# Varying a nanobody against a DUF1294 protein

The target is a DUF1294 domain-containing protein from the psyllid *Cacopsylla melanoneura*. The site is a polar surface of helices and loops, rich in lysine and arginine, and the binder is a nanobody of 124 residues.

Target sequence: MELIMVMQNYLRYFLFTWHFLYFFAIPGCVWYVYLDDKEAAEEQQRLRAQGRNEYRYRTPEKDLLTVTLISPIGAWLAMYISRHKVSKQKFWNGLYCSIFLHFCLYIYAKGEEWI

Starting nanobody: EVQLVESGGGVVQPGRSLRLSCAASGFDFEKYIMHWVRQAPGKGLEWIGNINDDGDALYNPSLKSLVTISRDDSTNTLYLQMNSLRAEDTAIYYCAKLGDYPYDYDYDEDKDYWGKGTLVTVSS

Backbone model:
Amino acid sequence: MELIMVMQNYLRYFLFTWHFLYFFAIPGCVWYVYLDDKEAAEEQQRLRAQGRNEYRYRTPEKDLLTVTLISPIGAWLAMYISRHKVSKQKFWNGLYCSIFLHFCLYIYAKGEEWI
Amino acid sequence: EVQLVESGGGVVQPGRSLRLSCAASGFDFEKYIMHWVRQAPGKGLEWIGNINDDGDALYNPSLKSLVTISRDDSTNTLYLQMNSLRAEDTAIYYCAKLGDYPYDYDYDEDKDYWGKGTLVTVSS
Repeated sequence: MELIMVMQNYLRYFLFTWHFLYFFAIPGCVWYVYLDDKEAAEEQQRLRAQGRNEYRYRTPEKDLLTVTLISPIGAWLAMYISRHKVSKQKFWNGLYCSIFLHFCLYIYAKGEEWI
Repeated sequence: EVQLVESGGGVVQPGRSLRLSCAASGFDFEKYIMHWVRQAPGKGLEWIGNINDDGDALYNPSLKSLVTISRDDSTNTLYLQMNSLRAEDTAIYYCAKLGDYPYDYDYDEDKDYWGKGTLVTVSS
């Protein structure tokens, strides 16, 4: 008899889960990917200052730009708060492109009443 | 062919400032850590600092308050700004690409490249 109310509650929890993933979990992962590369860059720089030519893996720039498309929130946090890639215009352009794409997707989804 | 050409050296009075430039060619400049090193007459090489691909500089602690390293990746140019020059800053100043791997390569040539240097003389 309350089956409709139970189904409506499951739908609300599902939508809450999606909002949490989009606004918190995924941005956190993207921010971490940027931070990991920042630490690698700083370690490489210190090793070179000591005359040590040890290899330190760095995340390719195209992979960082790819995760920026996934979550502009996470990339913005990494660039503005953590100050990684702030001197590189291609990352600012990638961020703006990602924000625009996500905004367009939001408007389309709202117009189709998916959300 | 990797080429590093320093410029901006000369004779300056104590207390003045000087900006050195290093024009780089023959490699993808924006991907590499670049270094400034100097050699005073009769002395060994003294590392001044480096600057990474993000534009973050790391300095020799004894020189940190006197120098600023910057780069312009659009013109492939490395800069050294020196302030409050003293007679002990008289040296040949070199830019260098030292044994670096680009961060997005699996393999790179492990080879040091140096400019010919530019002489800075601080004299009254």

Residues are numbered sequentially along each chain, not by an antibody scheme. The site includes a helical stretch around target Q45 and R48, a loop bearing N53 and R58, and another loop running from R83 to K88. All structures and binding effects described here come from computation rather than measurement. Each variant is compared with the parent sequence, meaning the best design up to that point.

## D56→Y

The binder is changed by D56→Y in CDR2, where the aspartate's backbone hydrogen-bonds to target Q45. The predicted result is impaired binding, and the parent sequence stays. The variant cannot be placed reliably on the target. A backbone bond need not depend on the side chain, so added bulk or lost charge may be responsible.

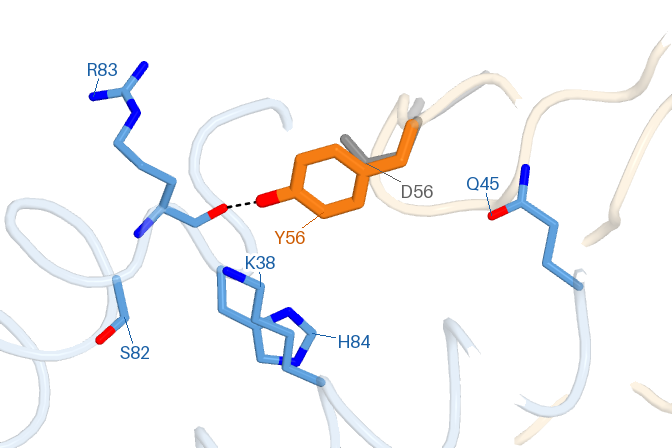
D56→Y is shown with the old side chain in gray, the new one in orange, and target residues including K38, Q45 and H84 in blue. The close-ups each come from a single predicted structure, whose polar contacts are dashed; some don't hold up in repeat predictions, and the text doesn't count them.

## L98→Y + D106→Y

Both swaps lie in CDR3, where L98 only grazes target R48 and D106 has no lasting target contact. The L98→Y + D106→Y variant is predicted to bind better and becomes the parent sequence. Y98 still only grazes R48, and Y106 finds no steady partner. The contacts do not explain the gain, and neither swap can be credited alone.

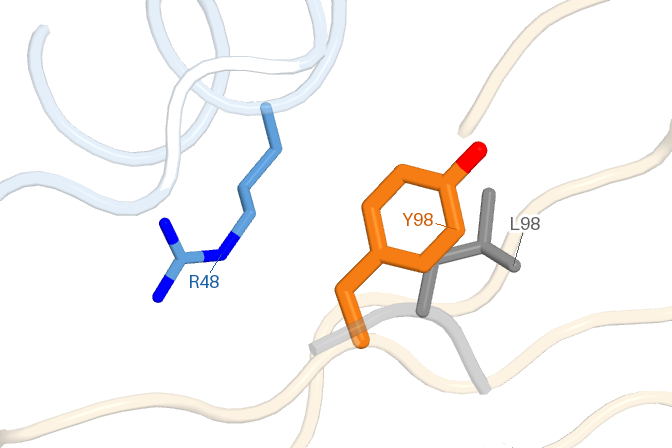
L98→Y is shown beside target R48.

## N50→L

Binder N50, in CDR2, rests against target Q45 and hydrogen-bonds to both its backbone and its side chain. Once N50→L is made, the binder is expected to grip far more loosely than the parent sequence, which is kept. No dependable bound structure emerges. Leucine is similar in size, so the likely cost is its inability to form those hydrogen bonds.

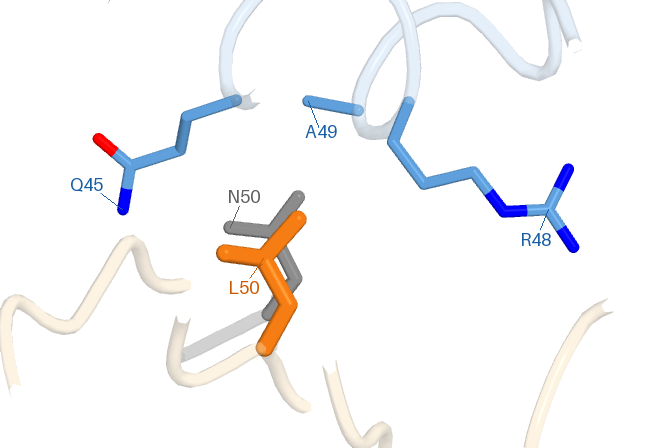
N50→L is shown with target Q45, R48 and A49.

## D53→N

The swap D53→N neutralizes a CDR2 aspartate that forms salt bridges with target R58 and K85, close to the like-charged target E61. Modelled binding is impaired, and the swap is dropped. The variant's position on the target is uncertain, but the salt bridges probably outweigh any repulsion from E61.

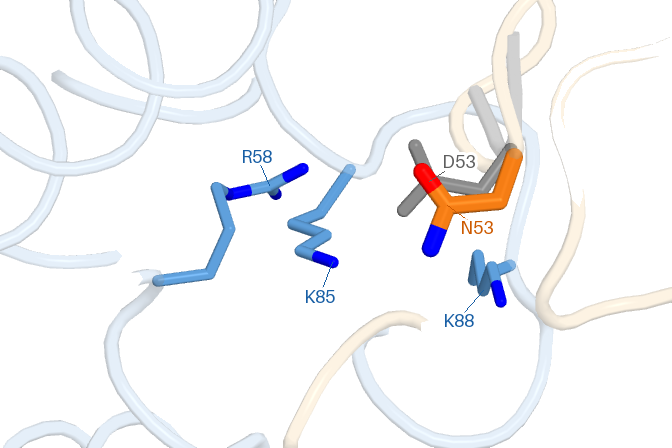
D53→N is shown with target R58, K85 and K88.

## N50→Q

N50→Q lengthens the side chain that hydrogen-bonds to target Q45 while keeping its amide. The variant is predicted to bind far worse and is set aside. Its contacts cannot be assigned with confidence. An extra methylene plausibly carries the amide out of register with Q45.

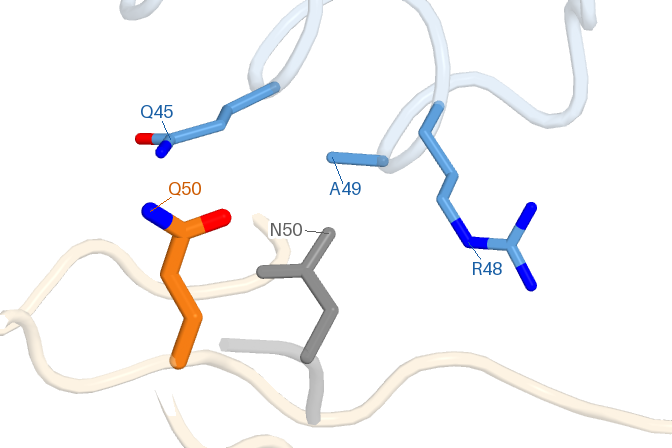
N50→Q is shown with target Q45, R48 and A49.

## D53→L + D54→I

In CDR2, D53 pairs with target R58 and K85, while D54 hydrogen-bonds to target H84 and, through its own backbone, to S87. With D53→L + D54→I, the computed grip is far looser, so the parent sequence stands. The model finds no convincing placement. Hydrocarbon side chains probably suit this basic patch poorly, although the two effects cannot be separated.

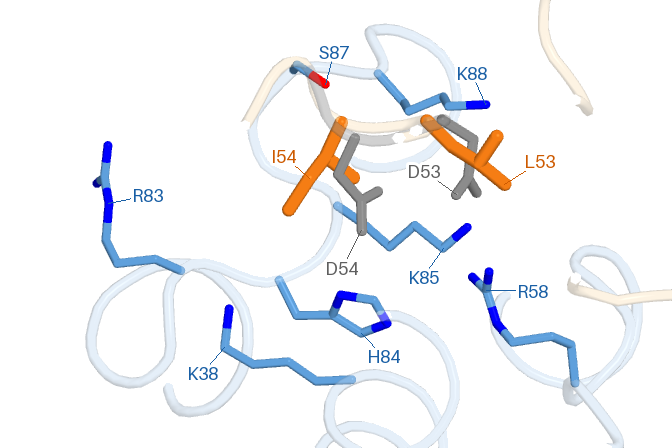
D53→L + D54→I is overlaid on the parent's pose, near target residues including R58, H84, K85 and S87.

## N50→D

The binder is changed by N50→D, which turns the amide facing target Q45 into a carboxylate of nearly the same shape. A large impairment is predicted, and N50 stays. No clear binding mode results. Aspartate's side chain cannot donate a hydrogen bond and is costly to bury, and either property could explain the loss.

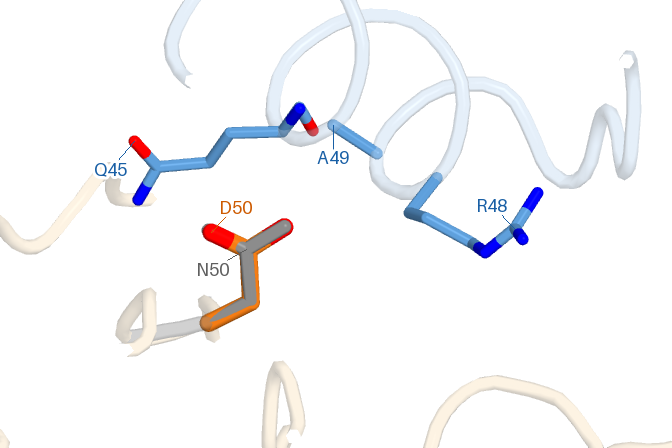
N50→D is overlaid on the parent's pose beside target Q45, R48 and A49.

## D56→R

D56→R reverses the charge of the residue whose backbone bonds to target Q45. This variant binds far worse in the prediction and is discarded. Its docking is unresolved, but a long, positive side chain is plausibly unwelcome on a surface already rich in basic groups.

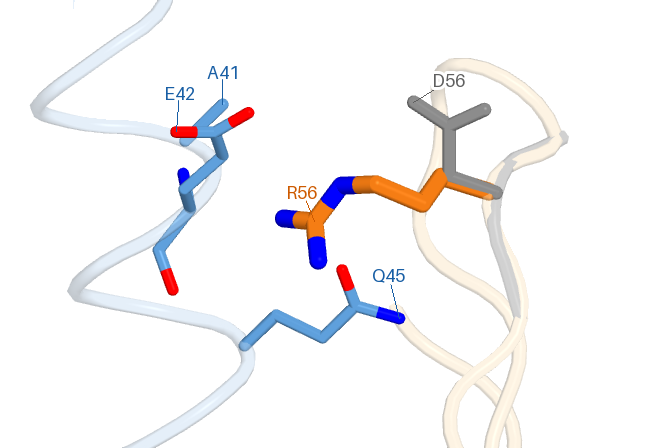
D56→R is overlaid on the parent's pose beside target A41, E42 and Q45.

## I51→P + D56→N

Binder I51, in CDR2, only brushes target Q45, the residue to which the D56 backbone bonds. Once I51→P + D56→N is made, the binder is expected to hold far more loosely, and neither swap is kept. There is no trustworthy complex to inspect. Proline may distort the backbone between binder N50 and N52, and the lost charge at position 56 may also contribute.

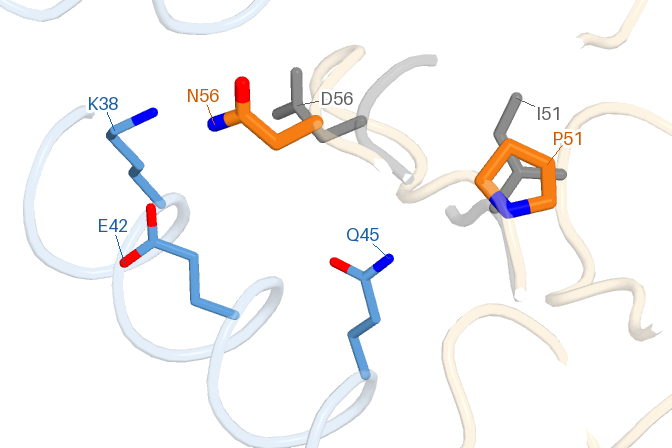
I51→P + D56→N is overlaid on the parent's pose beside target K38, E42 and Q45.

## D54→E + Y101→E

The pair D54→E + Y101→E alters two loops. Binder D54 bonds to target H84 and S87, and Y101, in CDR3, lies against target Y55. What follows is a large predicted impairment, leaving the parent sequence in place. The new contacts are uncertain. The longer acid may overshoot H84, the lost ring may leave Y55 uncovered, or both.

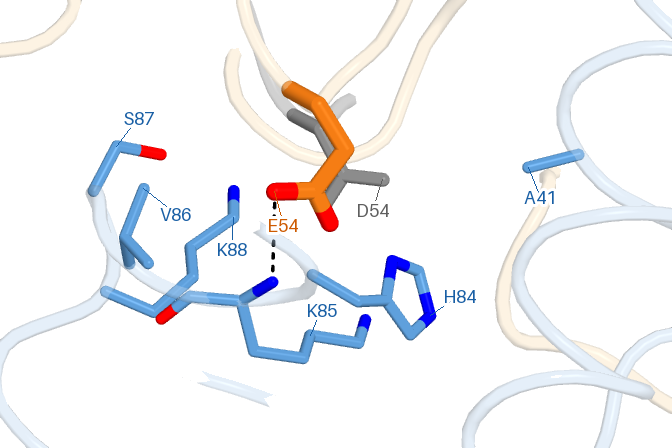
D54→E is shown with target A41 and the loop from H84 to K88.

## D56→H + Y101→D

D56→H + Y101→D replaces the aspartate at target Q45 and the ring lying on target Y55. The variant is predicted to bind far worse and is not carried forward. It adopts no well-defined orientation. The loss fits a preference for an acid at binder position 56 or an aromatic ring at 101, but isolates neither.

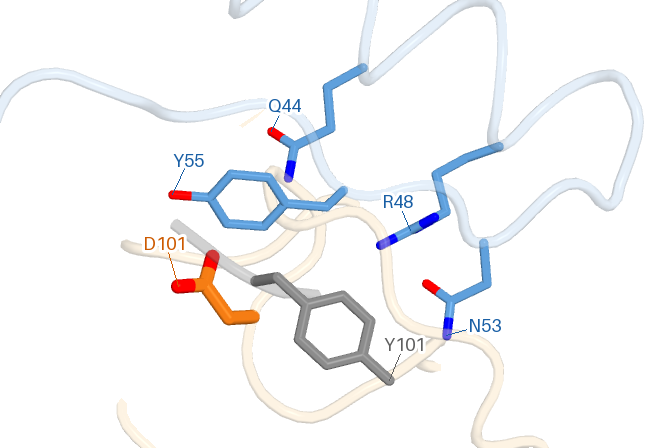
Y101→D is overlaid on the parent's pose beside target Q44, R48, N53 and Y55.

## D54→S

Binder D54 reaches target H84 with its side chain and target S87 with its backbone. After D54→S, the modelled grip is looser than that of the parent sequence, which is retained. Serine keeps the backbone bond but loses the one to H84, a likely cause of the decline. Elsewhere, the backbone of binder G99 gains a bond to target N53, but binder I33 loses its packing with target Q45, and binder E30 approaches the like-charged target E61.

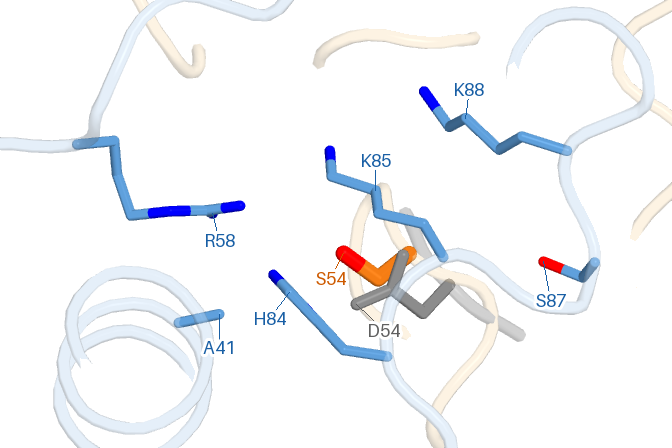
D54→S is shown with target residues including H84, K85 and S87.

## D110→S

The binder is changed by D110→S, at a CDR3 residue that hydrogen-bonds to target N53. No net effect on binding is predicted, and the parent sequence stays. Serine makes no persistent target contact, which suggests that the original bond contributes little, perhaps because water serves N53 about as well.

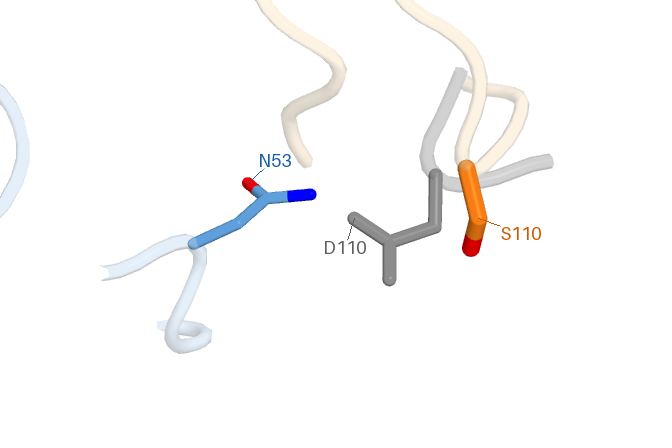
D110→S is shown beside target N53.

## L58→F + D100→E

Binder L58, in CDR2, sits against target Q45 and R46, while D100, in CDR3, forms a salt bridge with target R48. The L58→F + D100→E variant is computed to bind worse and is dropped. Phenylalanine keeps leucine's partners, whereas glutamate scarcely meets R48. Binder P102 and Y105 gain packing with target Y55. The lost salt bridge is a plausible cause, but a cost from the larger ring cannot be excluded.

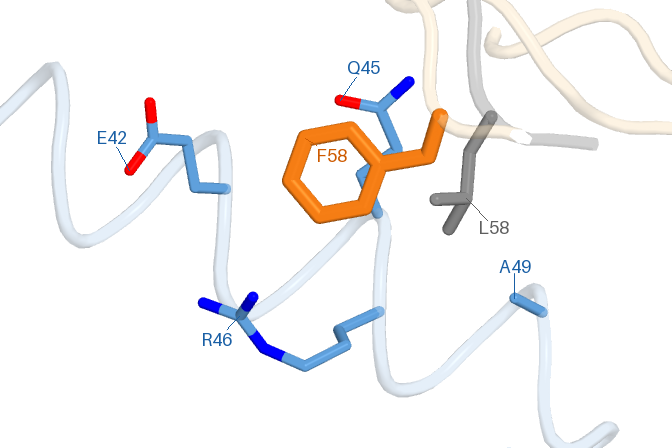
L58→F is shown with target E42, Q45, R46 and A49.

## K31→Y

Binder K31, in CDR1, has no stable partner on the target. Once K31→Y is made, the binder is expected to grip more tightly, and this variant becomes the parent sequence. Y31 hydrogen-bonds to target K90, and binder Y103 gains hydrogen bonds to target R58 and K85. Tyrosine probably helps both by supplying a polar contact and by removing a positive charge near target lysines.

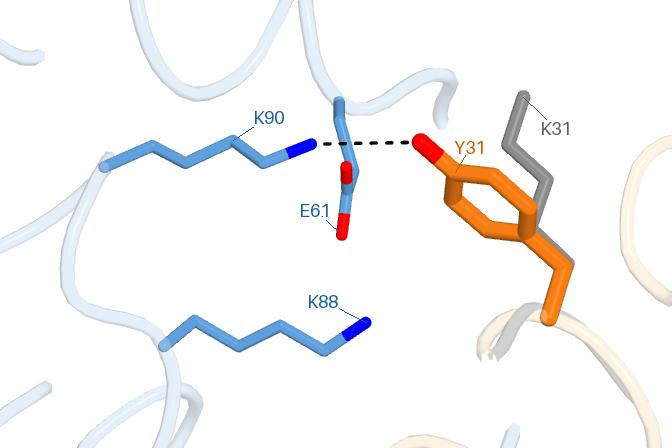
K31→Y is shown with target E61, K88 and K90.

## D108→Y

The swap D108→Y replaces a CDR3 aspartate that makes no consistent target contact. Predicted binding is enhanced, and the swap joins the parent sequence. Y108 both lies against target N53 and hydrogen-bonds to it, so its greater reach likely extends the interface. Binder D54 also gains a salt bridge with target K38, packing with H84 and a bond to the K85 backbone, while binder Y103 loses its bond to target R58.

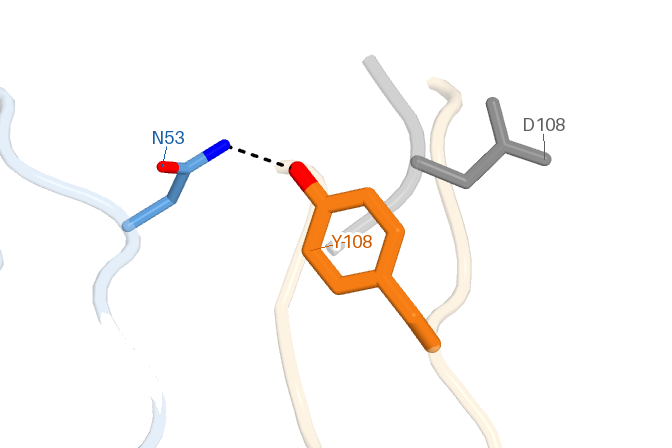
D108→Y is shown beside target N53, with the earlier binder overlaid on the new pose.

## G99→A

G99→A adds a methyl group to a CDR3 residue in only glancing contact with target N53. The variant is predicted to bind about equally well, so glycine stays. Alanine's contact is just as slight, suggesting that the methyl fits but finds nothing useful to do.

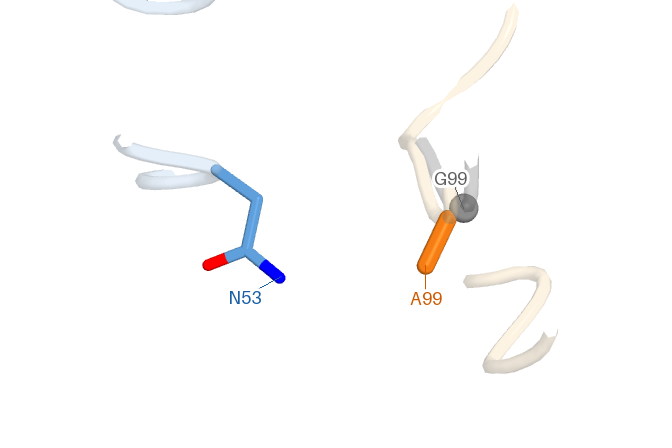
G99→A is shown beside target N53.

## D54→S with Y31 and Y108 present

In the current parent sequence, D54 forms a salt bridge with target K38, packs and hydrogen-bonds with H84, and bonds to the K85 backbone. With D54→S, the computed grip is far looser, and aspartate is retained. Serine offers only a backbone bond to target S87. Binder Y31 also loses its hydrogen bond to target E61, and binder D56 and D73 lose salt bridges with target K38 and K88, respectively. The swap probably costs more here than before because more contacts now depend on the aspartate.

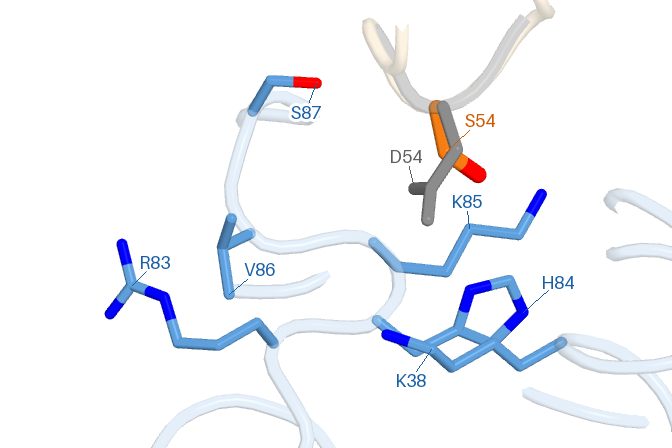
D54→S is shown with target K38 and the loop from R83 to S87.

## The resulting design

The best design of the series carries K31→Y + L98→Y + D106→Y + D108→Y. It is predicted to bind far better than the starting nanobody, and its interface is modelled with moderate confidence.

Final sequence: EVQLVESGGGVVQPGRSLRLSCAASGFDFEYYIMHWVRQAPGKGLEWIGNINDDGDALYNPSLKSLVTISRDDSTNTLYLQMNSLRAEDTAIYYCAKYGDYPYDYYYYEDKDYWGKGTLVTVSS

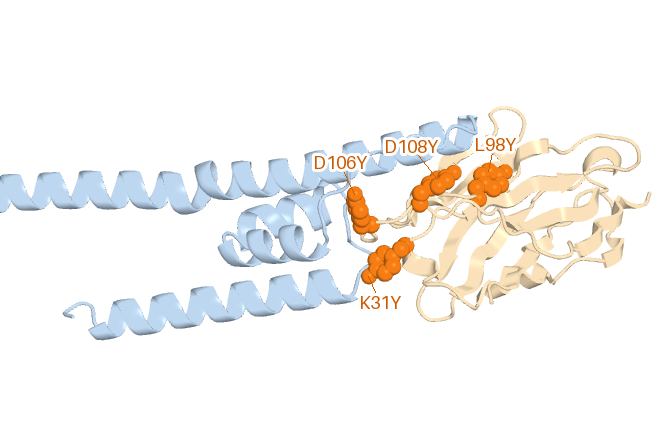
The whole final complex is shown with the target in pale blue, the binder in pale orange, and side chains that differ from the start as orange spheres.

The predictions favor a precise polar fit around target Q45. Binder position 50 needs asparagine among the residues tested, since leucine, glutamine and aspartate all cause large predicted losses. Binder N52 also bonds to Q45, while I33, H35, W47 and L58 pack along the same target helix.

They also favor short acidic side chains in CDR2. In the final model, binder D53 pairs with target R58, and binder D54 and D56 with target K38. Every variant that replaces one of these aspartates ranks lower. Binder D100, at target R48, and Y101, at target Y55, are prudent to keep, although they are tested only in paired swaps.

The predicted gains come from tyrosines at positions that previously made little or no contact. Binder Y31 reaches target E61 and K90, and Y108 reaches target N53, while Y98 and Y106 help as a pair for reasons that remain unclear. Positions 99 and 110 tolerate alanine and serine, respectively, without benefit. Overall, the predictions favor extending the interface with tyrosines in CDR1 and CDR3, while avoiding changes to N50 and avoiding neutral, bulky or positive replacements for the CDR2 aspartates.